The target is a DUF306 domain-containing protein from an unclassified Terrabacter.

Target sequence: MPDAVVPGELEGTWRSLDQGSAEVLYTFRPDGRFERAEVMMQSRSSGTFEFDIGTKGVVDVTGPTLTLTPQGGVQTLHDPDSPSGSYDGRPLDDLSKETYRWSREGENLVLVGRFGAVTYEPMTQEAPR

Starting binder: SEAERIEEKYDEAEDEEDMAEVVDDFEDYAEEVIESGDEEERKDAFRLLVKLLRPLLRAGLRELFEILFPFFKKLIPLQ

All structures here are computed rather than measured, as is every verdict on whether binding rises, falls or holds.

## Round 1: Phe72

Problem: Binder Phe72, in helix 4, packs against target Phe49, Phe51 and Leu77. Does p.Phe72Trp impair predicted binding?

Solution: Yes, predicted binding is impaired. Tryptophan keeps those partners, but binder Phe46 and Ile76 lose target Leu77. The larger ring may crowd this hydrophobic patch.

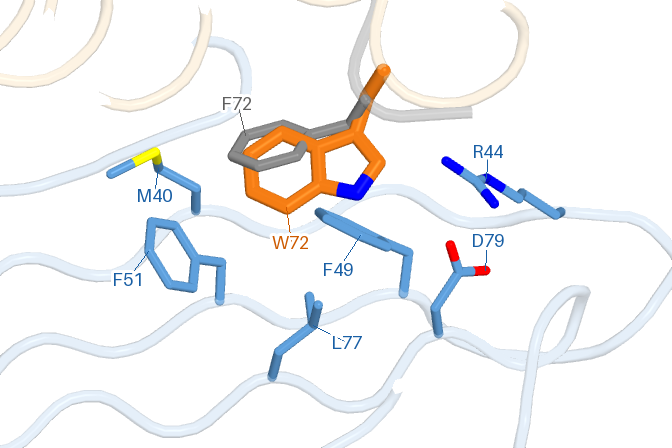
p.Phe72Trp beside target Phe49, Phe51 and Leu77, with the old side chain gray, the new one orange and target residues blue. Here and below, any dashes link polar atoms that lie close in one sampled model; some don't hold up in repeat predictions, and the text doesn't count them.

## Round 2: Glu66 and Lys73

Problem: In helix 4, binder Glu66 hydrogen-bonds to target Ser21, and binder Lys73 rests against target Arg44. Is p.Glu66Pro/p.Lys73Ser predicted to be affinity-enhancing, affinity-reducing or affinity-neutral?

Solution: Affinity-reducing, in the model. Ser73 hydrogen-bonds to Arg44, but Pro66 makes no lasting contact. Proline may distort the helix here, though neither mutation is tested alone.

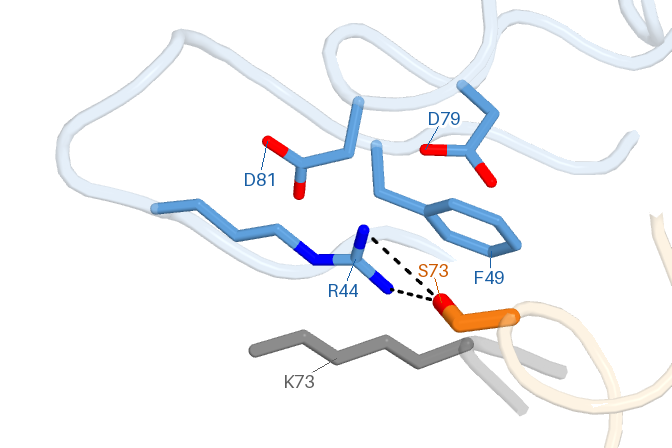
p.Lys73Ser beside target Arg44, Phe49 and Asp79.

## Round 3: Leu57

Problem: Binder Leu57, in helix 3, touches target Gln19, Ala22, Val24 and Glu38, with a backbone hydrogen bond to Gln19. Does p.Leu57Phe improve modelled complementarity?

Solution: No, predicted binding worsens. Phenylalanine keeps Ala22 and Val24 and reaches target Glu23, but loses Gln19 and Glu38. A flat ring probably fits this site less well than leucine.

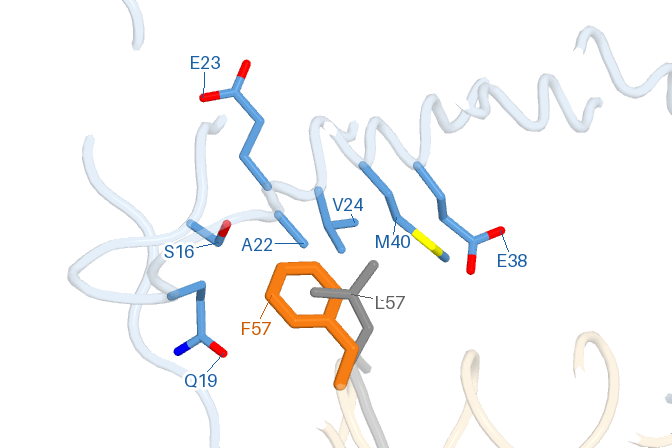
p.Leu57Phe beside target Gln19, Ala22, Glu23, Val24 and Glu38.

## Round 4: Phe72

Problem: Binder Phe72 still lies against target Phe49, Phe51 and Leu77. True or false: relative to the parent sequence, p.Phe72Met would favor predicted binding.

Solution: True. Methionine keeps the same partners, while binder Lys73 gains target Phe49 and Asp79. A slim, flexible chain may let the helix settle better. This becomes the parent sequence.

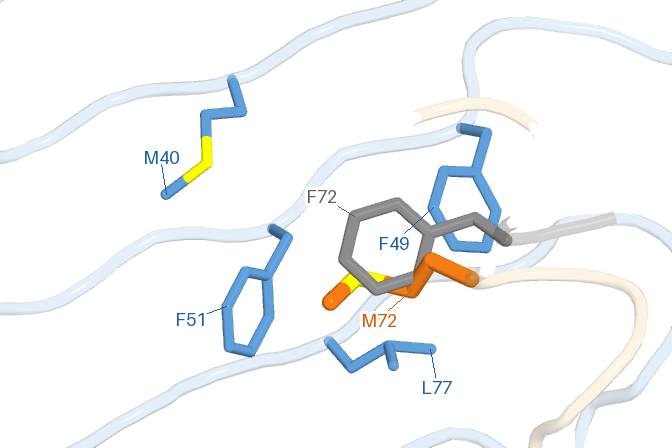
p.Phe72Met beside target Phe49, Phe51 and Leu77.

## Round 5: Ala59

Problem: Binder Ala59, in helix 3, touches target Phe115 and Gly116, and its backbone hydrogen-bonds to that of target Ala117. What is the likely effect of p.Ala59Val?

Solution: Likely a loss in predicted binding. Valine retains these contacts and adds target Gly113, but binder Leu57 loses its hydrogen bond to target Gln19. The branched side chain may nudge the helix out of place.

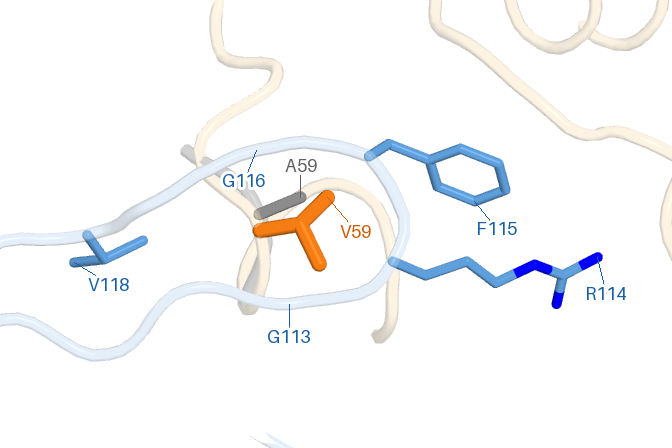
p.Ala59Val beside target Gly113, Phe115 and Gly116.

## Round 6: Arg62

Problem: Binder Arg62, in helix 4, leans on target Gln19 and Gly20. You need a binder at least as good as the parent sequence. Does p.Arg62Leu clear that bar?

Solution: Yes, it is predicted to roughly match it. Leucine touches only Gln19, so the charge seems dispensable. Ties are not carried forward.

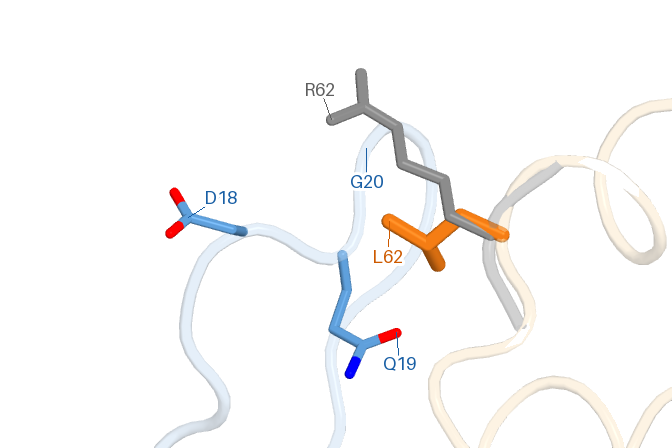
p.Arg62Leu beside target Asp18, Gln19 and Gly20.

## Round 7: Glu12 and Phe65

Problem: Binder Glu12, in helix 1, grazes target Arg114, while binder Phe65, in helix 4, covers target Ala22 and Met40. Does p.Glu12Asp/p.Phe65Tyr impair predicted binding?

Solution: No, predicted binding is left intact. Both replacements keep their partners, presumably because the acid and the aromatic ring are preserved.

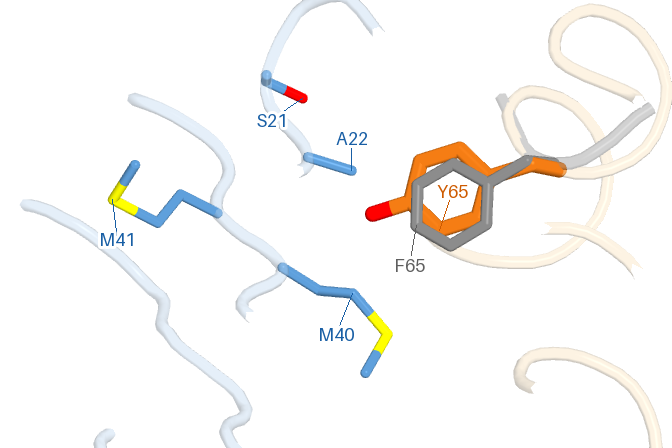
p.Phe65Tyr beside target Ala22 and Met40.

## Round 8: Arg54 and Glu66

Problem: Binder Arg54, in helix 3, forms a salt bridge with target Glu38, touches Ile53 and hydrogen-bonds to Thr55, but sits near the target's like-charged Arg36. Binder Glu66 hydrogen-bonds to target Ser21. How would you categorise p.Arg54Met/p.Glu66Asp?

Solution: Affinity-neutral, as computed. Met54 packs against target Glu38, Met40 and Ile53, while the shorter Asp66 only brushes Ser21. New packing and relief from repulsion may offset the lost polar bonds.

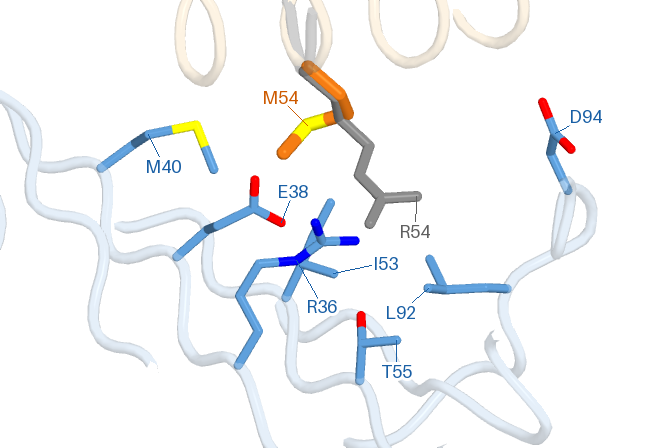
p.Arg54Met beside target Arg36, Glu38, Met40 and Ile53.

## Round 9: Ile76

Problem: Binder Ile76, in the loop after helix 4, contacts target Leu77, Asp79 and Gly85. Does p.Ile76Val improve modelled complementarity?

Solution: No, predicted binding is essentially unchanged. Valine trades Asp79 for target Phe49, suggesting that a smaller hydrophobic group suffices.

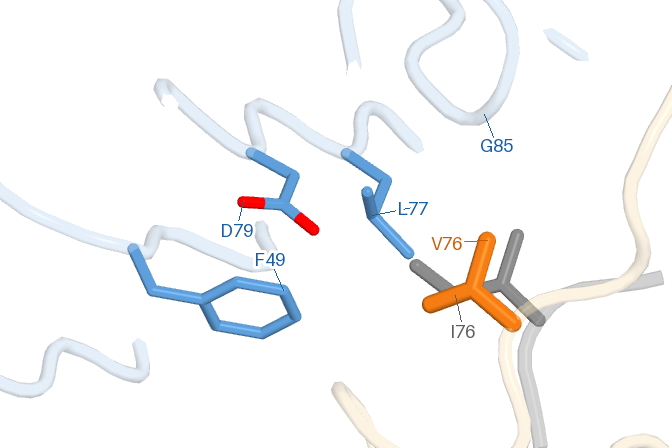
p.Ile76Val beside target Phe49, Leu77, Asp79 and Gly85.

## Round 10: Arg54 and Phe65

Problem: Binder Arg54 engages target Glu38, Ile53 and Thr55, and binder Phe65 covers target Ala22 and Met40. True or false: p.Arg54Tyr/p.Phe65Val would favor predicted binding.

Solution: False; it is predicted to disfavor binding strongly. Tyr54 gives up the salt bridge and lies against target Phe51, Ile53 and Leu92, while Val65 scarcely reaches Met40. Round 8 tolerates losing that bridge, so the missing ring at 65 is a plausible cause, though the bulky tyrosine may contribute.

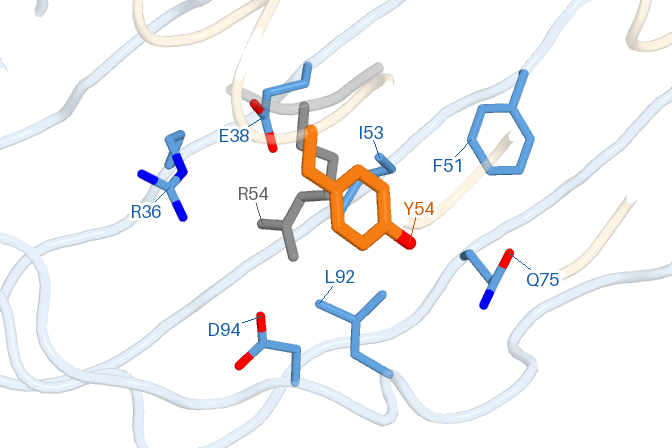
p.Arg54Tyr beside target Glu38, Phe51, Ile53 and Leu92.

## Round 11: Ala13 and Leu57

Problem: Binder Ala13, in a loop, touches target Phe115 and makes a backbone hydrogen bond to Arg114. Binder Leu57 sits among target Gln19, Ala22, Val24, Glu38 and Met40. What is the likely effect of p.Ala13Lys/p.Leu57Lys?

Solution: Likely a large loss in predicted binding. Lys13 keeps alanine's contacts, while Lys57 loses Gln19 and forms a salt bridge with Glu38. That bridge may not repay placing a charge among nonpolar groups, although Lys13 could share the blame.

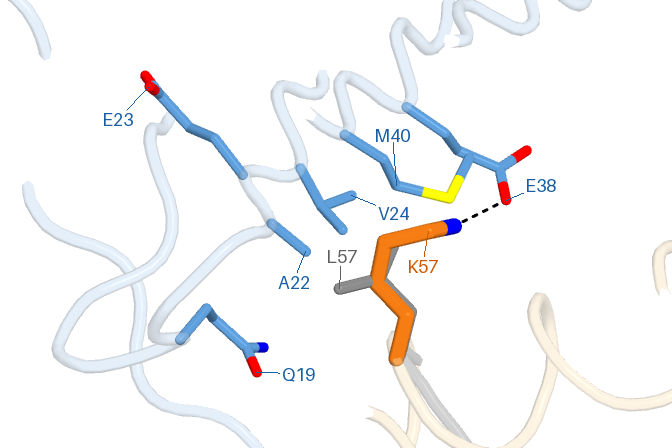
p.Leu57Lys beside target Ala22, Val24, Glu38 and Met40.

## Round 12: Glu8 and Met72

Problem: Binder Glu8, in helix 1, has no stable target contact, and binder Met72 touches target Phe49, Phe51 and Leu77. Does p.Glu8Arg/p.Met72Ile at least equal the parent sequence?

Solution: No, it is predicted to fall short. Arg8 also stays clear of the target, and Ile72 loses Leu77. Stiff, branched isoleucine may adapt less well than methionine, but the charge reversal at 8 could also matter.

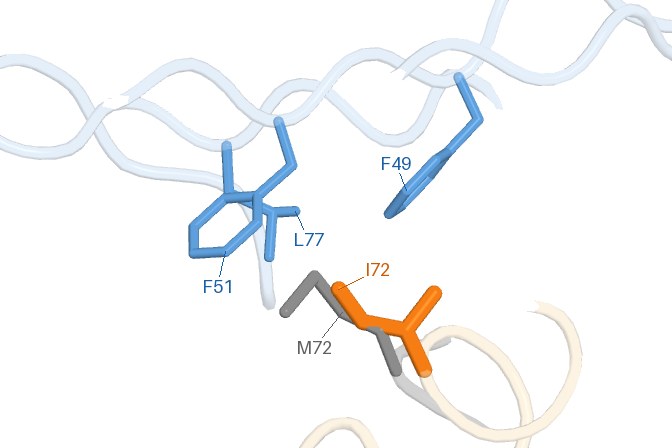
p.Met72Ile beside target Phe49, Phe51 and Leu77.

## Round 13: Lys73

Problem: Binder Lys73, late in helix 4, touches target Phe49, forms salt bridges with Asp79 and Asp81, and presses against the target's positive Arg44. Does p.Lys73Pro impair predicted binding?

Solution: No, it improves predicted binding and becomes the parent sequence. Proline loses the salt bridges but still packs against Arg44 and Phe49. Removing repulsion may help, and a helix end often tolerates proline. Serine also removes the charge in round 2, but Pro66 could mask any benefit there.

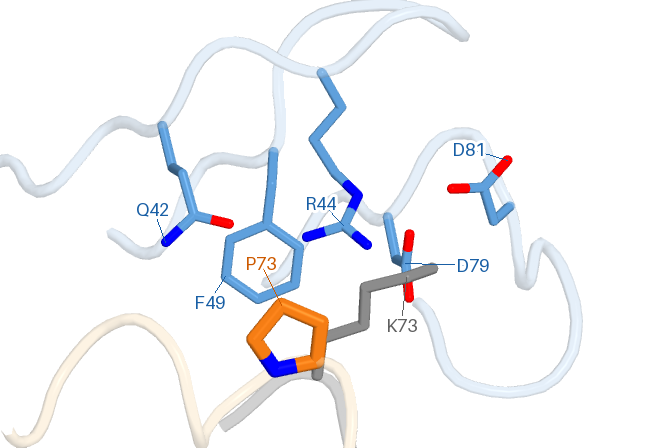
p.Lys73Pro beside target Arg44, Phe49, Asp79 and Asp81.

## Round 14: Val50

Problem: Binder Val50, in helix 3, rests on target Phe51. Does p.Val50Lys enhance, reduce or preserve predicted affinity?

Solution: It is predicted to be affinity-neutral. Lysine keeps Phe51 and hydrogen-bonds to target Gln75 and Tyr87, but approaches target Arg90, whose like charge may cancel the gain.

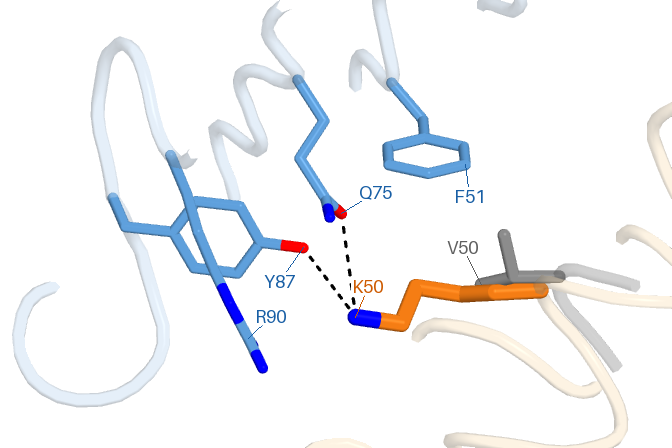
p.Val50Lys beside target Phe51, Gln75, Tyr87 and Arg90.

## Round 15: Met19 and Pro55

Problem: Binder Met19, in helix 2, packs against target Phe115, which binder Pro55, in helix 3, only skims. Does p.Met19Leu/p.Pro55Ala improve modelled complementarity?

Solution: Yes, predicted binding improves, making this the parent sequence. Leu19 keeps Phe115, Ala55 has no persistent contact, and binder Leu57 and Ala59 lose backbone hydrogen bonds to the target. Contacts do not explain the gain. Replacing proline may steady helix 3, but neither mutation can be credited alone.

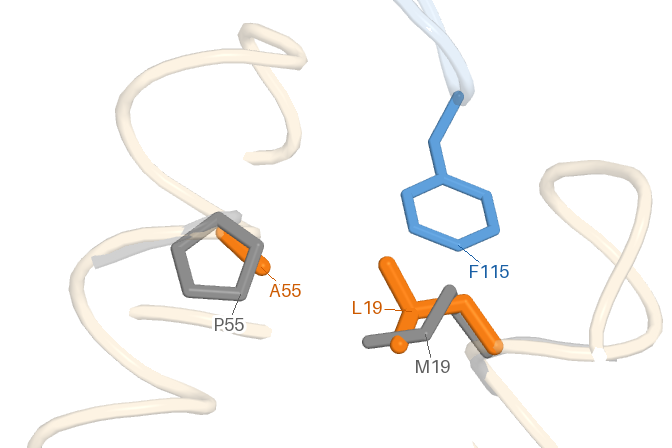
p.Met19Leu/p.Pro55Ala beside target Phe115.

## Round 16: Asp15 and Arg54

Problem: Binder Asp15, in a loop, grazes target Phe115. Binder Arg54 pairs with target Glu38 and touches Ile53, close to Arg36. True or false: p.Asp15Asn/p.Arg54Leu would favor predicted binding.

Solution: False; predicted binding is about the same. Asn15 brushes target Arg114 and Phe115, and Leu54 keeps only Ile53. Losing attraction and repulsion together may again balance out.

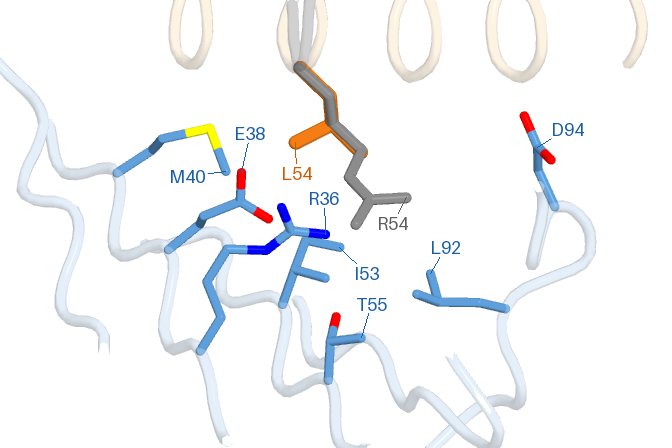
p.Arg54Leu beside target Arg36, Glu38 and Ile53.

## What the predictions favor

The best design carries p.Met19Leu/p.Pro55Ala/p.Phe72Met/p.Lys73Pro. It is predicted to bind far better than the start, with a confidently modelled interface.

Final binder: SEAERIEEKYDEAEDEEDLAEVVDDFEDYAEEVIESGDEEERKDAFRLLVKLLRALLRAGLRELFEILFPFMPKLIPLQ

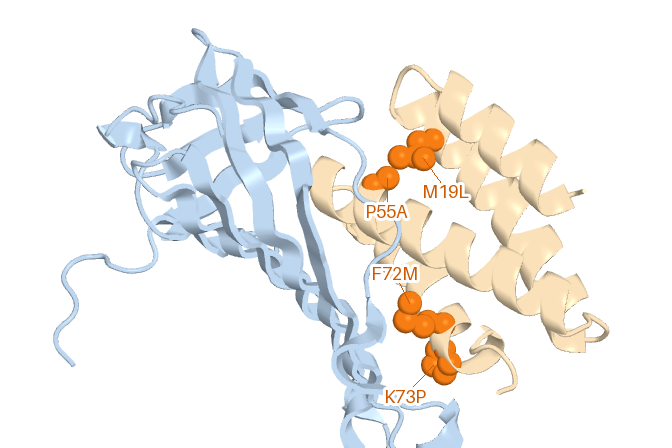
The final complex, with the target pale blue, the binder pale orange and side chains that differ from the start as orange spheres.

The predictions favor well-sized hydrophobic side chains on binder helices 3 and 4. Leucine suits position 57, against target Ala22, Val24 and Met40, and an aromatic ring appears to suit 65. Binder Phe69, never varied, spans target Met40 and Phe49. Flexible methionine at 72 and compact proline at 73 suit the patch around target Phe49. By target Phe115, the models favor alanine at binder 59, and Leu19 together with Ala55.

Binder positions 50, 54, 62 and 76 tolerate the conservative or offsetting swaps described above, and added polar bonds do not guarantee a predicted gain. The predictions argue against extra bulk at 57, 59 and 72. Less certainly, since these come in paired mutations, they also disfavor lysine at 57, valine at 65, proline at 66 and isoleucine at 72.